Scientist: What stands out at this site is a tryptophan on a strand of the target, grouped with two tyrosines and facing the binder's first helix. The target is a DUF1963 domain-containing protein from Pseudomonadota, and the sequence may be only one domain of it. The binder is an 81-residue minibinder. Nothing here rests on a binding experiment: the structures and the outcomes are all computed.
Target sequence: MHAYDIELLKYSTPAAGEALQGWCFGLPPGITPEQWPLDPDTGYPLMHGFTLRLPEDYRVHGPEIVALSFFSLSPDQNDGGPNSVDGIAEQVVSPGEQPPADPNLLPFWQAGRSSHPRLHRMEDILGGAYAVILLTEAEFNGAACQPPQLPTGNPLLAQTAPPQWLASGSASTFDTTLKEGDYLFGLFGGIPQPGLQTRYLLRWTPRASDPNAGVQPDEYGGTEYQSFYYWENDDIHRDNYREHAWSQGHQPNHIGGTMRPVQGMPDVSAYYIGFEEYLGGYNFGSGNAQLDFRDMKIDWAC
Starting binder sequence: SADPALGHLLDRIFKKAKEEGGVLSEEQVQEVVDAVLEVERDPDYPFSEASVRLMFKSLIARHGLEPGNLDRLMDELRARR

Here is the predicted structure of the unmutated complex.
């Protein structure tokens, strides 16, 4: 197994002959609007963050599952966990065979009943909602999916303001008003009006060297997994933080290998994607995340 | 973007506070706020109050500390800004 670096490309359409390996922001491919997962707390569609083709050595769900789409609660609704609207989560996550008696719950029940067959839901430590849809080759190459129509006038949905991405696209979380000197200015500055379809391509390449390629992450350094950092003289102070030279060429967005957690290492498998907030417009408190797509876990820290 | 040096330092402080009963000492509150303010002086790592609140809330939850630590950290941060 290799580890792979993920590169964010400053364009939205593959060049002639370039393989499509994924994108962040924009819309998921190959599903229907009815299959778009809803946030179980609010009833609004989860924001599409990225779609990524998996390298062959990471196709842990079999050869027919070649990609995934990752969805997140909206960053403008992540202030330490959304307020849950009573009744919605049961219908969205665990719909019964019979429709609910309350007509205001019917749209959410129907969405839950229409879930994609390979939908996997997960929550962060604060209860924020995320999802993965595992994709076939045909789905990955399928048409962009539009968000589902919202039930107009629904009093349950009205309890929460609509997420900003529904109007302006997920790329709007990194506003085009970024100034020179802002970290993301070189990536997103000058985009003049992001919309639902605004996306940036992803390209992954094998890491030339990674001592942790194919090794399960282990915070306590089992016999195989190597920490990328240390404290000079074992003195735990910010000024003594050091990174080993062998790790300094690694990209912050990556598939497997050496994890770069902001805090302690999460309990995830070797089959994970490490990524920054800008790889789809998330709120991780200025930190980063690890998505385990074997065991369907999300962890982030700041 | 992530500041791994800050994150790993805070993780160690919060782990120790959990071992000591789950309430940050006054010294630990000062150490946490000192570290955040030092990073905020770097123009590449600005923190909004909302981002810092999310950072502290997630640290408290991850390490199982008493919820009252959040207000203590936020009050100290506001007093020193």
């Amino acid at each position: 197994m290799h580890a792979y670096d993920i590169e964010l490309l400053k364009y939205s359409t593959p060049a002639a002959g370039e393989a499509l390996q994924g994108w962040c922001f924009g819309l998921p491919p190959g599903i229907t609007p009815e299959q778009w997962p809803l946030d179980p707390d609010t009833g609004y569609p989860l924001m599409h963050g990225f779609t990524l083709r998996l390298p062959e050595d990471y196709r842990v769900h079999g050869p027919e599952i070649v990609a995934l789409s990752f969805f997140s609660l909206s960053p403008d609704q992540n202030d330490g966990g959304p307020n849950s609207v009573d009744g919605i989560a049961e219908q969205v996550v665990s719909p019964g065979e019979q429709p609910p008696a309350d007509p205001n719950l019917l749209p959410f029940w129907q969405a839950g009943r229409s879930s994609h067959p390979r939908l996997h839901r997960m929550e962060d430590i604060l209860g924020g909602a995320y999802a993965v849809i595992l994709l076939t080759e045909a789905e990955f190459n399928g048409a962009a999916c539009q968000p589902p129509q919202l039930p107009t006038g629904n009093p349950l949905l009205a309890q929460t303001a609509p997420p900003q991405w529904l109007a302006s696209g997920s790329a709007s979380t990194f506003d085009t008003t970024l100034k020179e000197g802002d970290y993301l200015f070189g990536l997103f500055g000058g985009i003049p009006q992001p919309g639902l379809q605004t996306r940036y391509l992803l390209r992954w390449t094998p890491r030339a060297s990674d001592p942790n390629a194919g090794v399960q992450p282990d915070e306590y350094g089992g016999t195989e997994y190597q920490s990328f950092y240390y404290w000079e003289n074992d003195d735990i102070h910010r000024d003594n933080y050091r990174e080993h030279a062998w790790s300094q060429g690694h990209q912050p967005n990556h598939i497997g290998g050496t994890m770069r957690p902001v805090q302690g290492m999460p309990d995830v498998s070797a089959y994970y994607i490490g990524f920054e907030e800008y790889l789809g417009g998330y709120n991780f408190g200025s930190g980063n995340a690890q998505l385990d797509f074997r065991d369907m876990k999300i962890d982030w820290a700041c | 973007s992530a500041d791994p040096a800050l994150g790993h330092l805070l993780d160690r402080i919060f782990k120790k506070a959990k071992e000591e009963g789950g309430v940050l000492s006054e010294e630990q509150v000062q150490e946490v706020v000192d570290a955040v303010l030092e990073v905020e002086r770097d123009p590449d790592y600005p923190f909004s109050e909302a981002s810092v609140r999310l950072m502290f809330k997630s640290l408290i939850a991850r390490h199982g500390l008493e919820p009252g630590n959040l207000d203590r950290l936020m009050d100290e941060l506001r007093a020193r800004r």

Colleague: The tryptophan is Trp231, with Tyr229 and Tyr241 beside it. In the starting model, the binder's His8, on helix 1, rests against all three. Nearby, the binder's Asp3 forms a salt bridge with the target's Arg238. Helix 3 of the binder covers another part of the site, where its Arg62 pairs with the target's Asp299. This starting design is our first parent.

Scientist: We need to decide which designs to keep. Should alanine 5 to serine bind worse than the parent? Ala5 sits on helix 1 and touches the target's Tyr241.

Colleague: No, about the same is predicted, so the parent stays. Ser5 keeps Tyr241 and adds a hydrogen bond to Arg238, as a small polar side chain can. Elsewhere, Ala2 loses Gly287 and His8 loses Pro261, which may offset the gain.

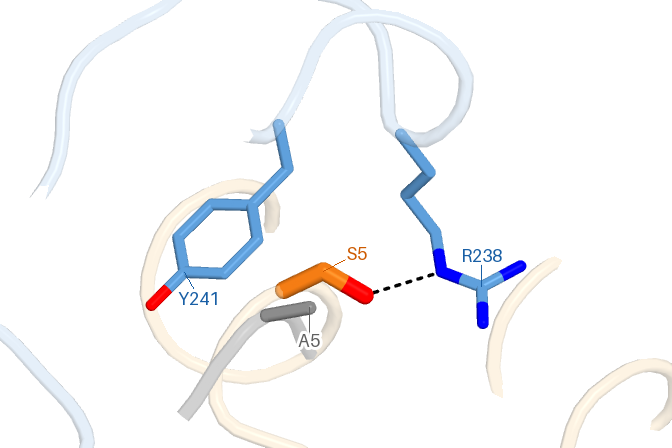
Close-up of alanine 5 to serine, with the old side chain gray, the new one orange, and the target's Arg238 and Tyr241 blue. Only one of the repeated predictions is pictured each time, with dashes for its possible hydrogen bonds; the discussion ignores those that don't recur across predictions.

Scientist: Is leucine 59 to arginine worth synthesizing if the goal is tighter binding? Leu59 is on helix 3, against the target's Gln263.

Colleague: No, it is predicted to bind worse, and the parent stays. The model gives Arg59 no position we can trust, so the contacts don't explain the loss. A likely reason is that a long, charged side chain replaces a compact, greasy one.

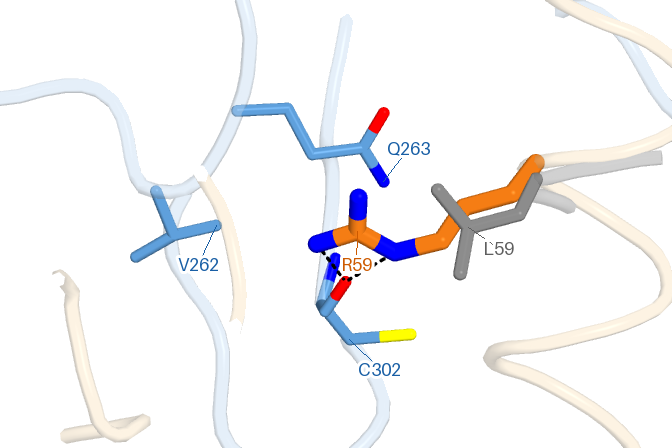
Close-up of leucine 59 to arginine, with the target's Val262, Gln263 and Cys302.

Scientist: What's your verdict on arginine 62 to proline: a help, a hindrance, or neither? Arg62, on helix 3, has its salt bridge with Asp299 and a side-chain hydrogen bond to the backbone of Trp300.

Colleague: Neither, by the prediction; the parent stays. Pro62 can make no salt bridge and only touches Ile125. Lys57 now reaches Leu126, and Ser58 hydrogen-bonds to Gln263. Those additions may make up for the lost charge pair.

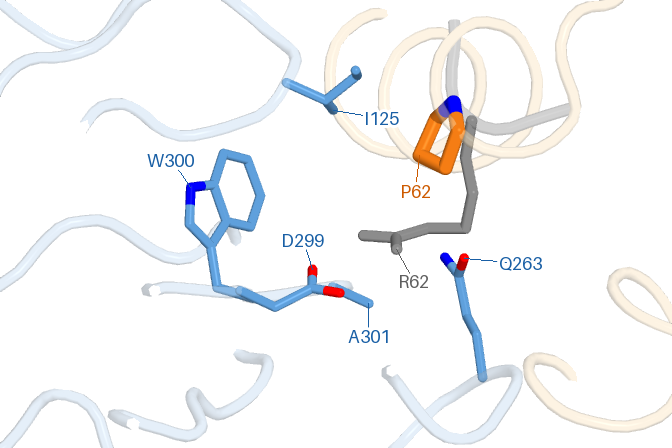
Close-up of arginine 62 to proline, with the target's Ile125, Gln263, Asp299, Trp300 and Ala301.

Scientist: And the verdict on aspartate 3 to asparagine? Asp3 lies in the loop before helix 1, paired with Arg238.

Colleague: Neutral: predicted binding is unchanged, and the parent stays. Asn3 has no charge to offer Arg238 and only grazes Val262 and Ser286. His8 also loses Tyr241, while Pro4 gains Phe228 and Ser51 gains Gly285. The new contacts may compensate for the missing salt bridge.

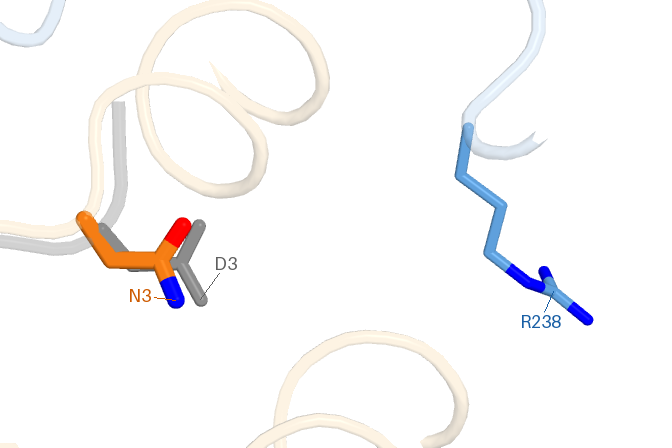
Close-up of aspartate 3 to asparagine, with the target's Arg238.

Scientist: Would alanine 2 to threonine bind worse than the parent? Ala2 is in the same loop. Its backbone hydrogen-bonds to Glu276 and Ser286, and it touches Gly287 and Asn288.

Colleague: No, the prediction is about the same, so the parent stays. Thr2 keeps the backbone pairing with Ser286, and its side chain adds a hydrogen bond to that residue's backbone. It touches Cys302 but gives up Glu276, Gly287 and Asn288. The polar gain probably just balances those losses.

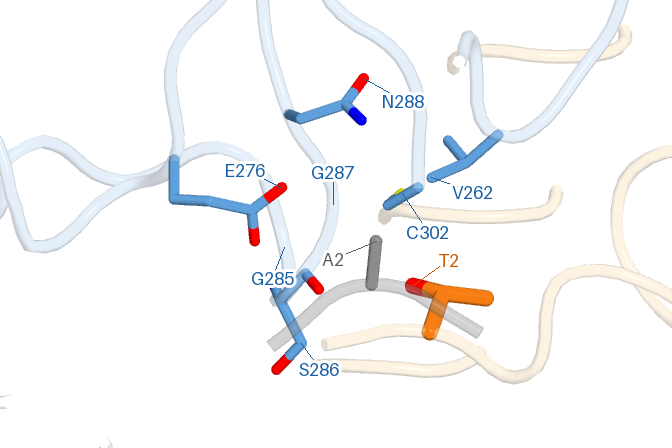
Close-up of alanine 2 to threonine, with the target's Val262, Glu276, Gly285, Ser286, Gly287, Asn288 and Cys302.

Scientist: Back to position 5. Is alanine 5 to isoleucine worth making for tighter binding, given that Ala5 touches only Tyr241?

Colleague: Probably not; predicted binding looks unchanged, and the parent stays. The larger Ile5 covers both Arg238 and Tyr241. However, His8 loses Pro261 and its hydrogen bond to the backbone of Gln263, and Asp11 loses its bond to the backbone of Gly264. The extra bulk may gain surface at its neighbours' expense.

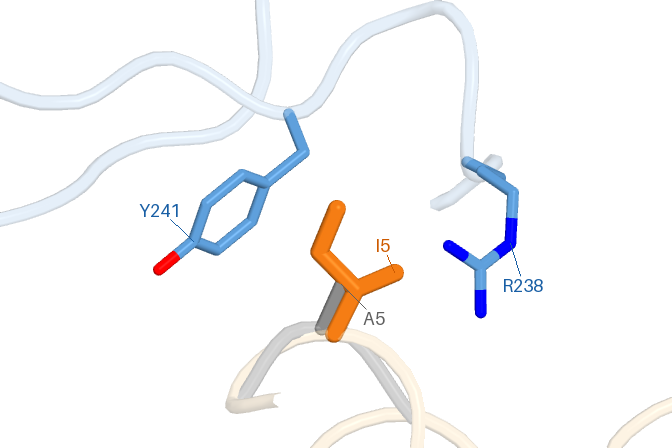
Close-up of alanine 5 to isoleucine, with the target's Arg238 and Tyr241.

Scientist: Aspartate 3 to glutamate keeps the charge that pairs with Arg238 but lengthens the side chain. A help, a hindrance, or neither?

Colleague: Neither is predicted, and the parent stays. Glu3 forms the same salt bridge, which fits the retained negative charge. The other shifts are small: Lys57 gains Leu126, Ala2 loses Gly287, and His8 loses Gln263.

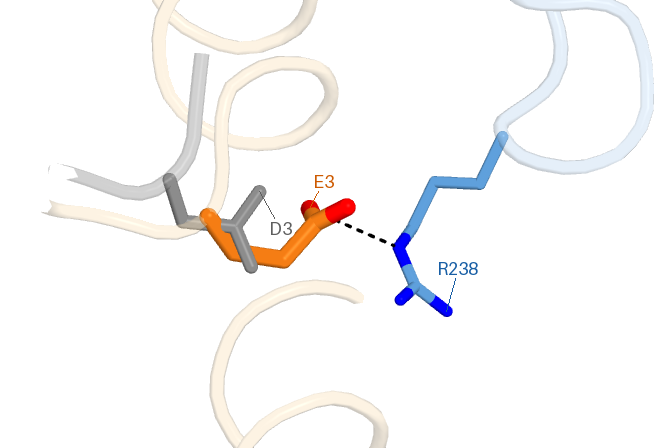
Close-up of aspartate 3 to glutamate, with the target's Arg238.

Scientist: What's the verdict on aspartate 44 to serine? Asp44 is in a loop and has no steady contact with the target.

Colleague: Neutral, with no predicted change in binding; the parent stays. Ser44 only brushes Gly181. A position this loosely engaged probably has little to lose or gain.

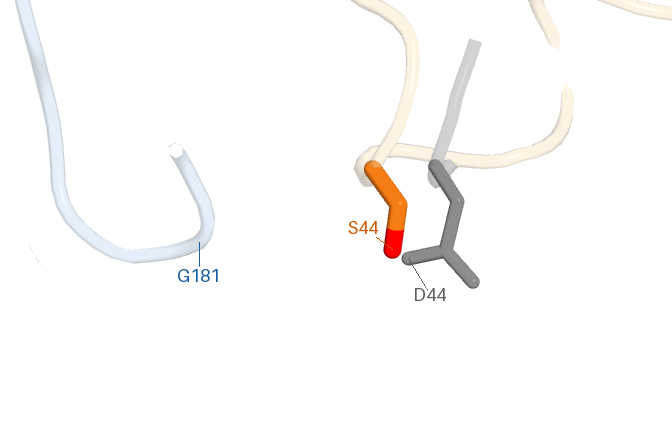
Close-up of aspartate 44 to serine, with the target's Gly181.

Scientist: Now arginine 12 to histidine, on helix 1, where Arg12 lies against Ile236. Should it bind worse than the parent?

Colleague: No, it is predicted to bind far better, and it becomes the new parent. His12 still rests on Ile236, so the direct contact hardly explains so large a gain. Lys15 gains Tyr220 and Lys57 gains Leu126, while Ala2 loses Gly287 and Ser58 loses Trp300. One possible reason is that histidine, being smaller and usually less charged, sits more easily beside a greasy isoleucine.

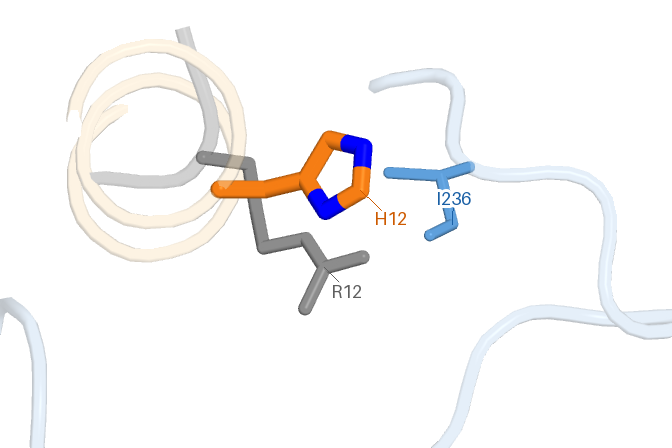
Close-up of arginine 12 to histidine, with the target's Ile236.

Scientist: With His12 in place, is serine 58 to threonine worth synthesizing? Ser58, on helix 3, now makes only light contact with Ile125, Leu126 and Gln263.

Colleague: Yes, likely worth it: binding is predicted to improve, and this is the new parent. Thr58 packs against Leu126 and Trp300 and hydrogen-bonds to Gln263. Threonine's extra methyl group probably fills space while its hydroxyl still serves the glutamine. Arg62 also gains contact with Ile125 and Gln263.

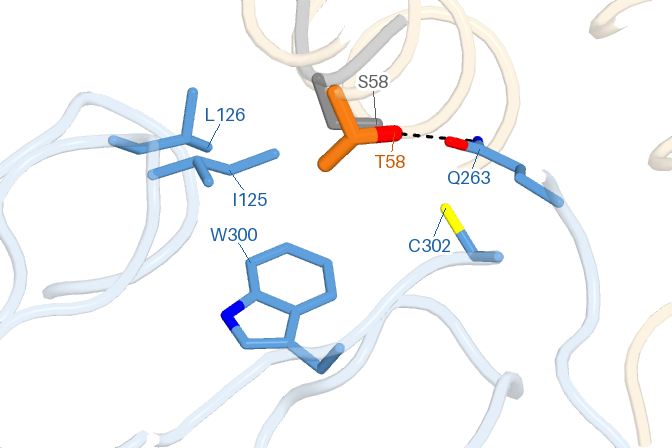
Close-up of serine 58 to threonine, with the target's Ile125, Leu126, Gln263, Trp300 and Cys302.

Scientist: What about arginine 62 to methionine? In this parent, Arg62 touches Ile125 and Gln263, hydrogen-bonds to Gln263 and to the backbone of Trp300, and holds its salt bridge with Asp299. Help, hindrance, or neither?

Colleague: A hindrance: it is predicted to bind worse, and the parent stays. Met62 keeps only Ile125, since an uncharged side chain can't pair with Asp299. Proline at this position came out neutral, but in the starting design, where Arg62 had fewer contacts to lose. That may be why the results differ.

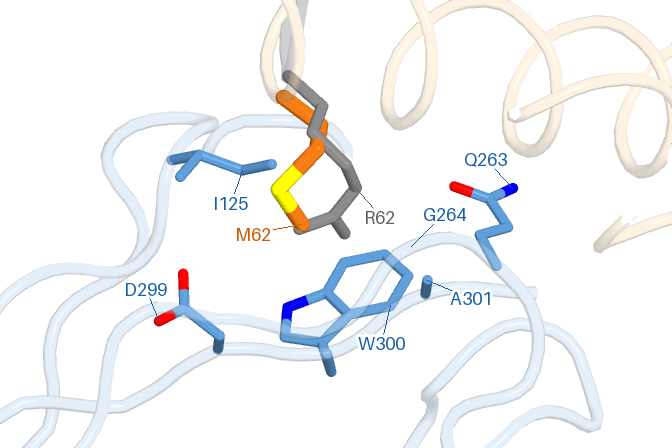
Close-up of arginine 62 to methionine, with the target's Ile125, Gln263, Gly264, Asp299, Trp300 and Ala301.

Scientist: And phenylalanine 47 to tyrosine? Phe47 is in the loop before helix 3, with no steady contact in this parent.

Colleague: Favourable: predicted binding improves, and Tyr47 joins the new parent. It only skims Gly285 and Cys302. Around it, Ser51 reaches Gly285, Arg53 forms a salt bridge with Asp79, and the backbone of Met55 hydrogen-bonds to Gln263. The added hydroxyl may suit this partly polar edge, but the contacts don't settle the cause.

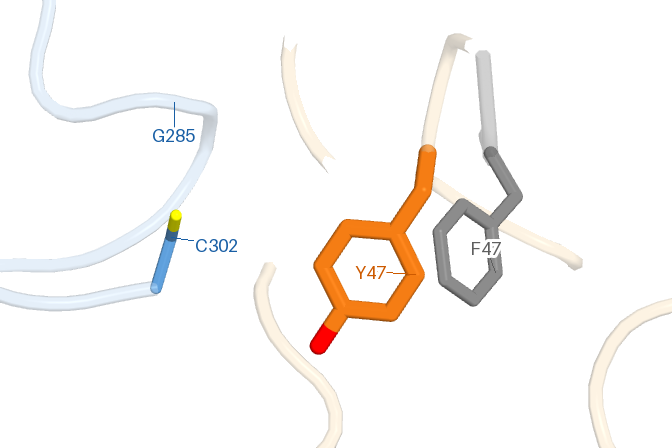
Close-up of phenylalanine 47 to tyrosine, with the target's Gly285 and Cys302.

Scientist: Should lysine 15 to isoleucine bind worse than this parent? Lys15, on helix 1, just grazes Tyr220.

Colleague: No, about the same is predicted, and the parent stays. Ile15 has no steady contact at all. Since the lysine was hardly engaged, there was probably little to lose.

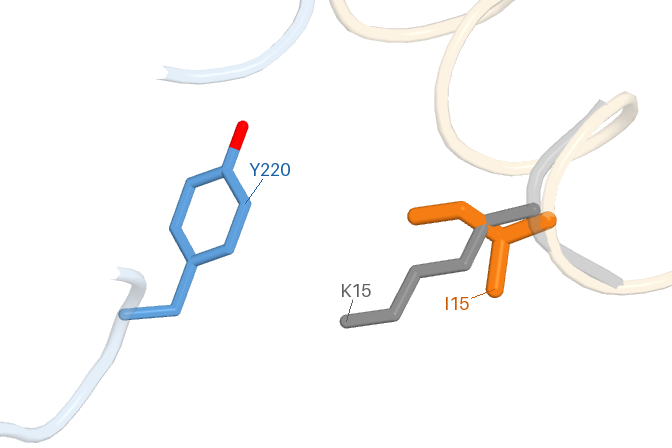
Close-up of lysine 15 to isoleucine, with the target's Tyr220.

Scientist: Is glutamate 66 to aspartate worth making for tighter binding? Glu66 sits in a loop without steady target contact.

Colleague: Probably not; binding is predicted to stay the same, as does the parent. Asp66 has no steady contact either. The charge is the same and the target is out of reach, which likely accounts for the result.

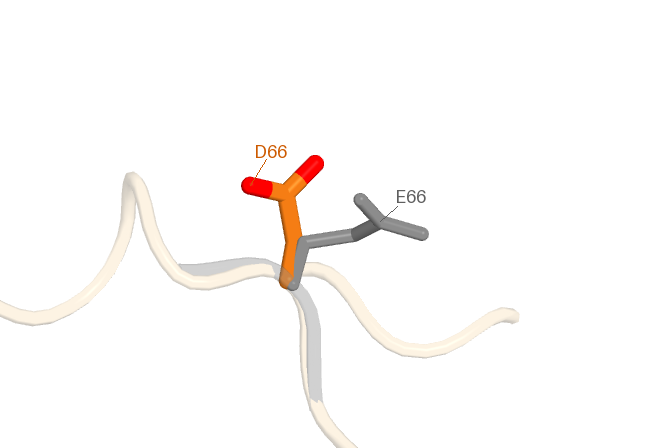
Close-up of glutamate 66 to aspartate, with no target residue close enough to be drawn.

Scientist: Let me return to aspartate 3 to glutamate, this time in the current parent, where Asp3 still pairs with Arg238. Help, hindrance, or neither?

Colleague: Neither, again by prediction, and the parent stays. Glu3 keeps the salt bridge, so the charge seems to matter more than the length. Arg53 and Lys57 both lose their salt bridges with Asp79, though Lys57 gains a hydrogen bond to the backbone of Gly80.

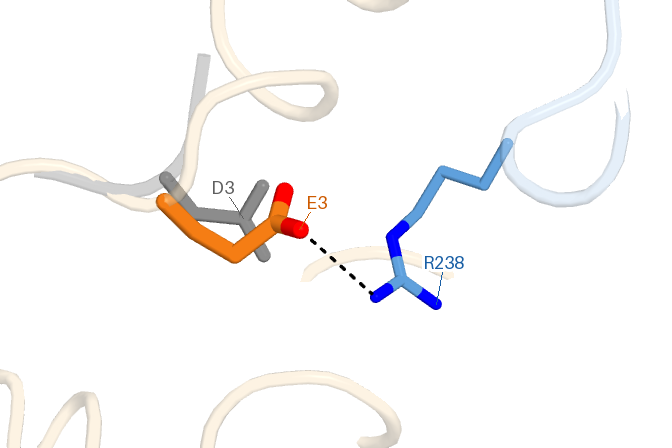
Close-up of aspartate 3 to glutamate in the later parent, with the target's Arg238.

Scientist: What's the verdict on methionine 55 to aspartate? Met55, on helix 3, touches Cys302, and its backbone hydrogen-bonds to Gln263.

Colleague: Unfavourable, with far weaker binding predicted; the parent stays. Asp55 still touches Cys302, but the backbone bond to Gln263 is gone. So are His8's backbone pairing with Val262 and Ser51's contact with Gly285. A charged side chain in a greasy one's place is a plausible cause.

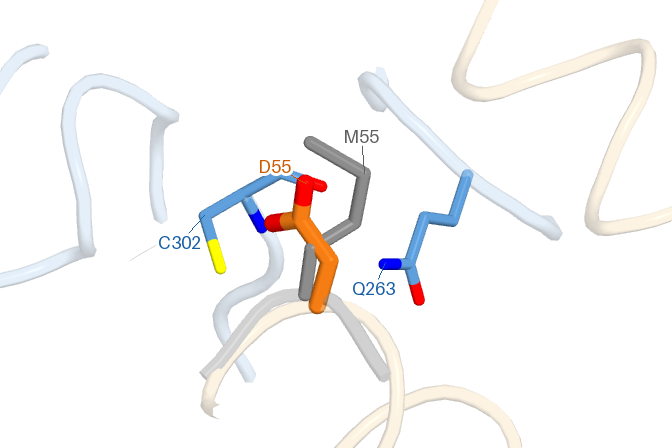
Close-up of methionine 55 to aspartate, with the target's Gln263 and Cys302.

Scientist: Then methionine 55 to leucine, starting from the same contacts. Would it bind worse than the parent?

Colleague: No, about the same is predicted, and the parent stays. Leu55 touches Cys302 and loses the same three interactions as Asp55, along with Arg53's salt bridge to Asp79. Those shared losses therefore can't explain the aspartate result by themselves. Leucine stays greasy, which is probably what counts.

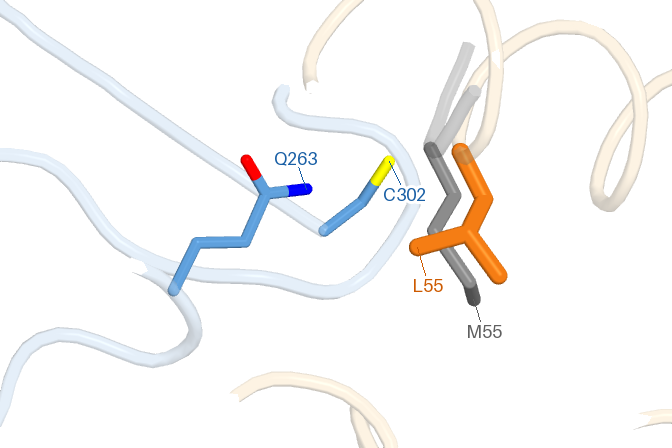
Close-up of methionine 55 to leucine, with the target's Gln263 and Cys302.

Scientist: So which design comes out on top?

Colleague: The current parent, which is the starting design with His12, Tyr47 and Thr58. It is predicted to bind far better than the start.
Final binder sequence: SADPALGHLLDHIFKKAKEEGGVLSEEQVQEVVDAVLEVERDPDYPYSEASVRLMFKTLIARHGLEPGNLDRLMDELRARR

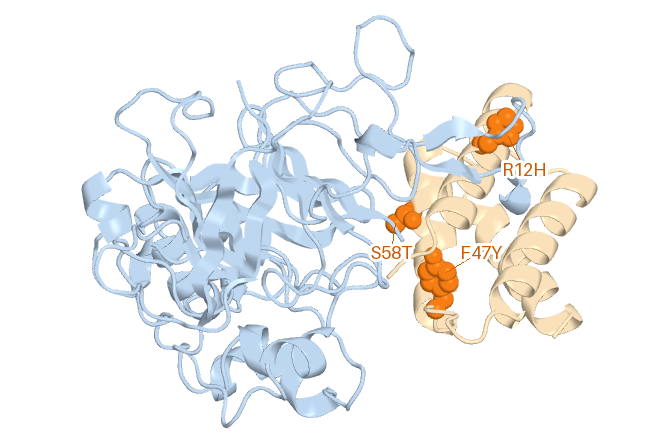
The whole final complex, with the target pale blue, the binder pale orange, and the side chains that differ from the start shown as orange spheres.

Scientist: What does this target want from a binder?

Colleague: On helix 1, the predictions favor histidine at 12, beside Ile236. His8 is never varied, but its many modelled contacts around Trp231 argue for leaving it alone. Position 5 accepts serine or isoleucine without a predicted gain.

On helix 3, they favor threonine at 58, which combines a little bulk with a hydroxyl for Gln263. Position 55 wants a greasy side chain: leucine is tolerated, aspartate is not. Leucine is the better choice at 59, though arginine is the only alternative tried. Arginine looks best kept at 62 in the improved design, with the caution that proline cost nothing in the original.

In the loops, tyrosine is favored at 47, for reasons that remain unclear. A negative charge at 3 suits Arg238, yet asparagine is predicted to do as well, so that salt bridge isn't clearly essential. Positions 15, 44 and 66 offer little leverage in the changes tried.

Above all, avoid putting charge where helix 3 presents a greasy side chain, and avoid giving up Arg62's polar contacts once they are well formed.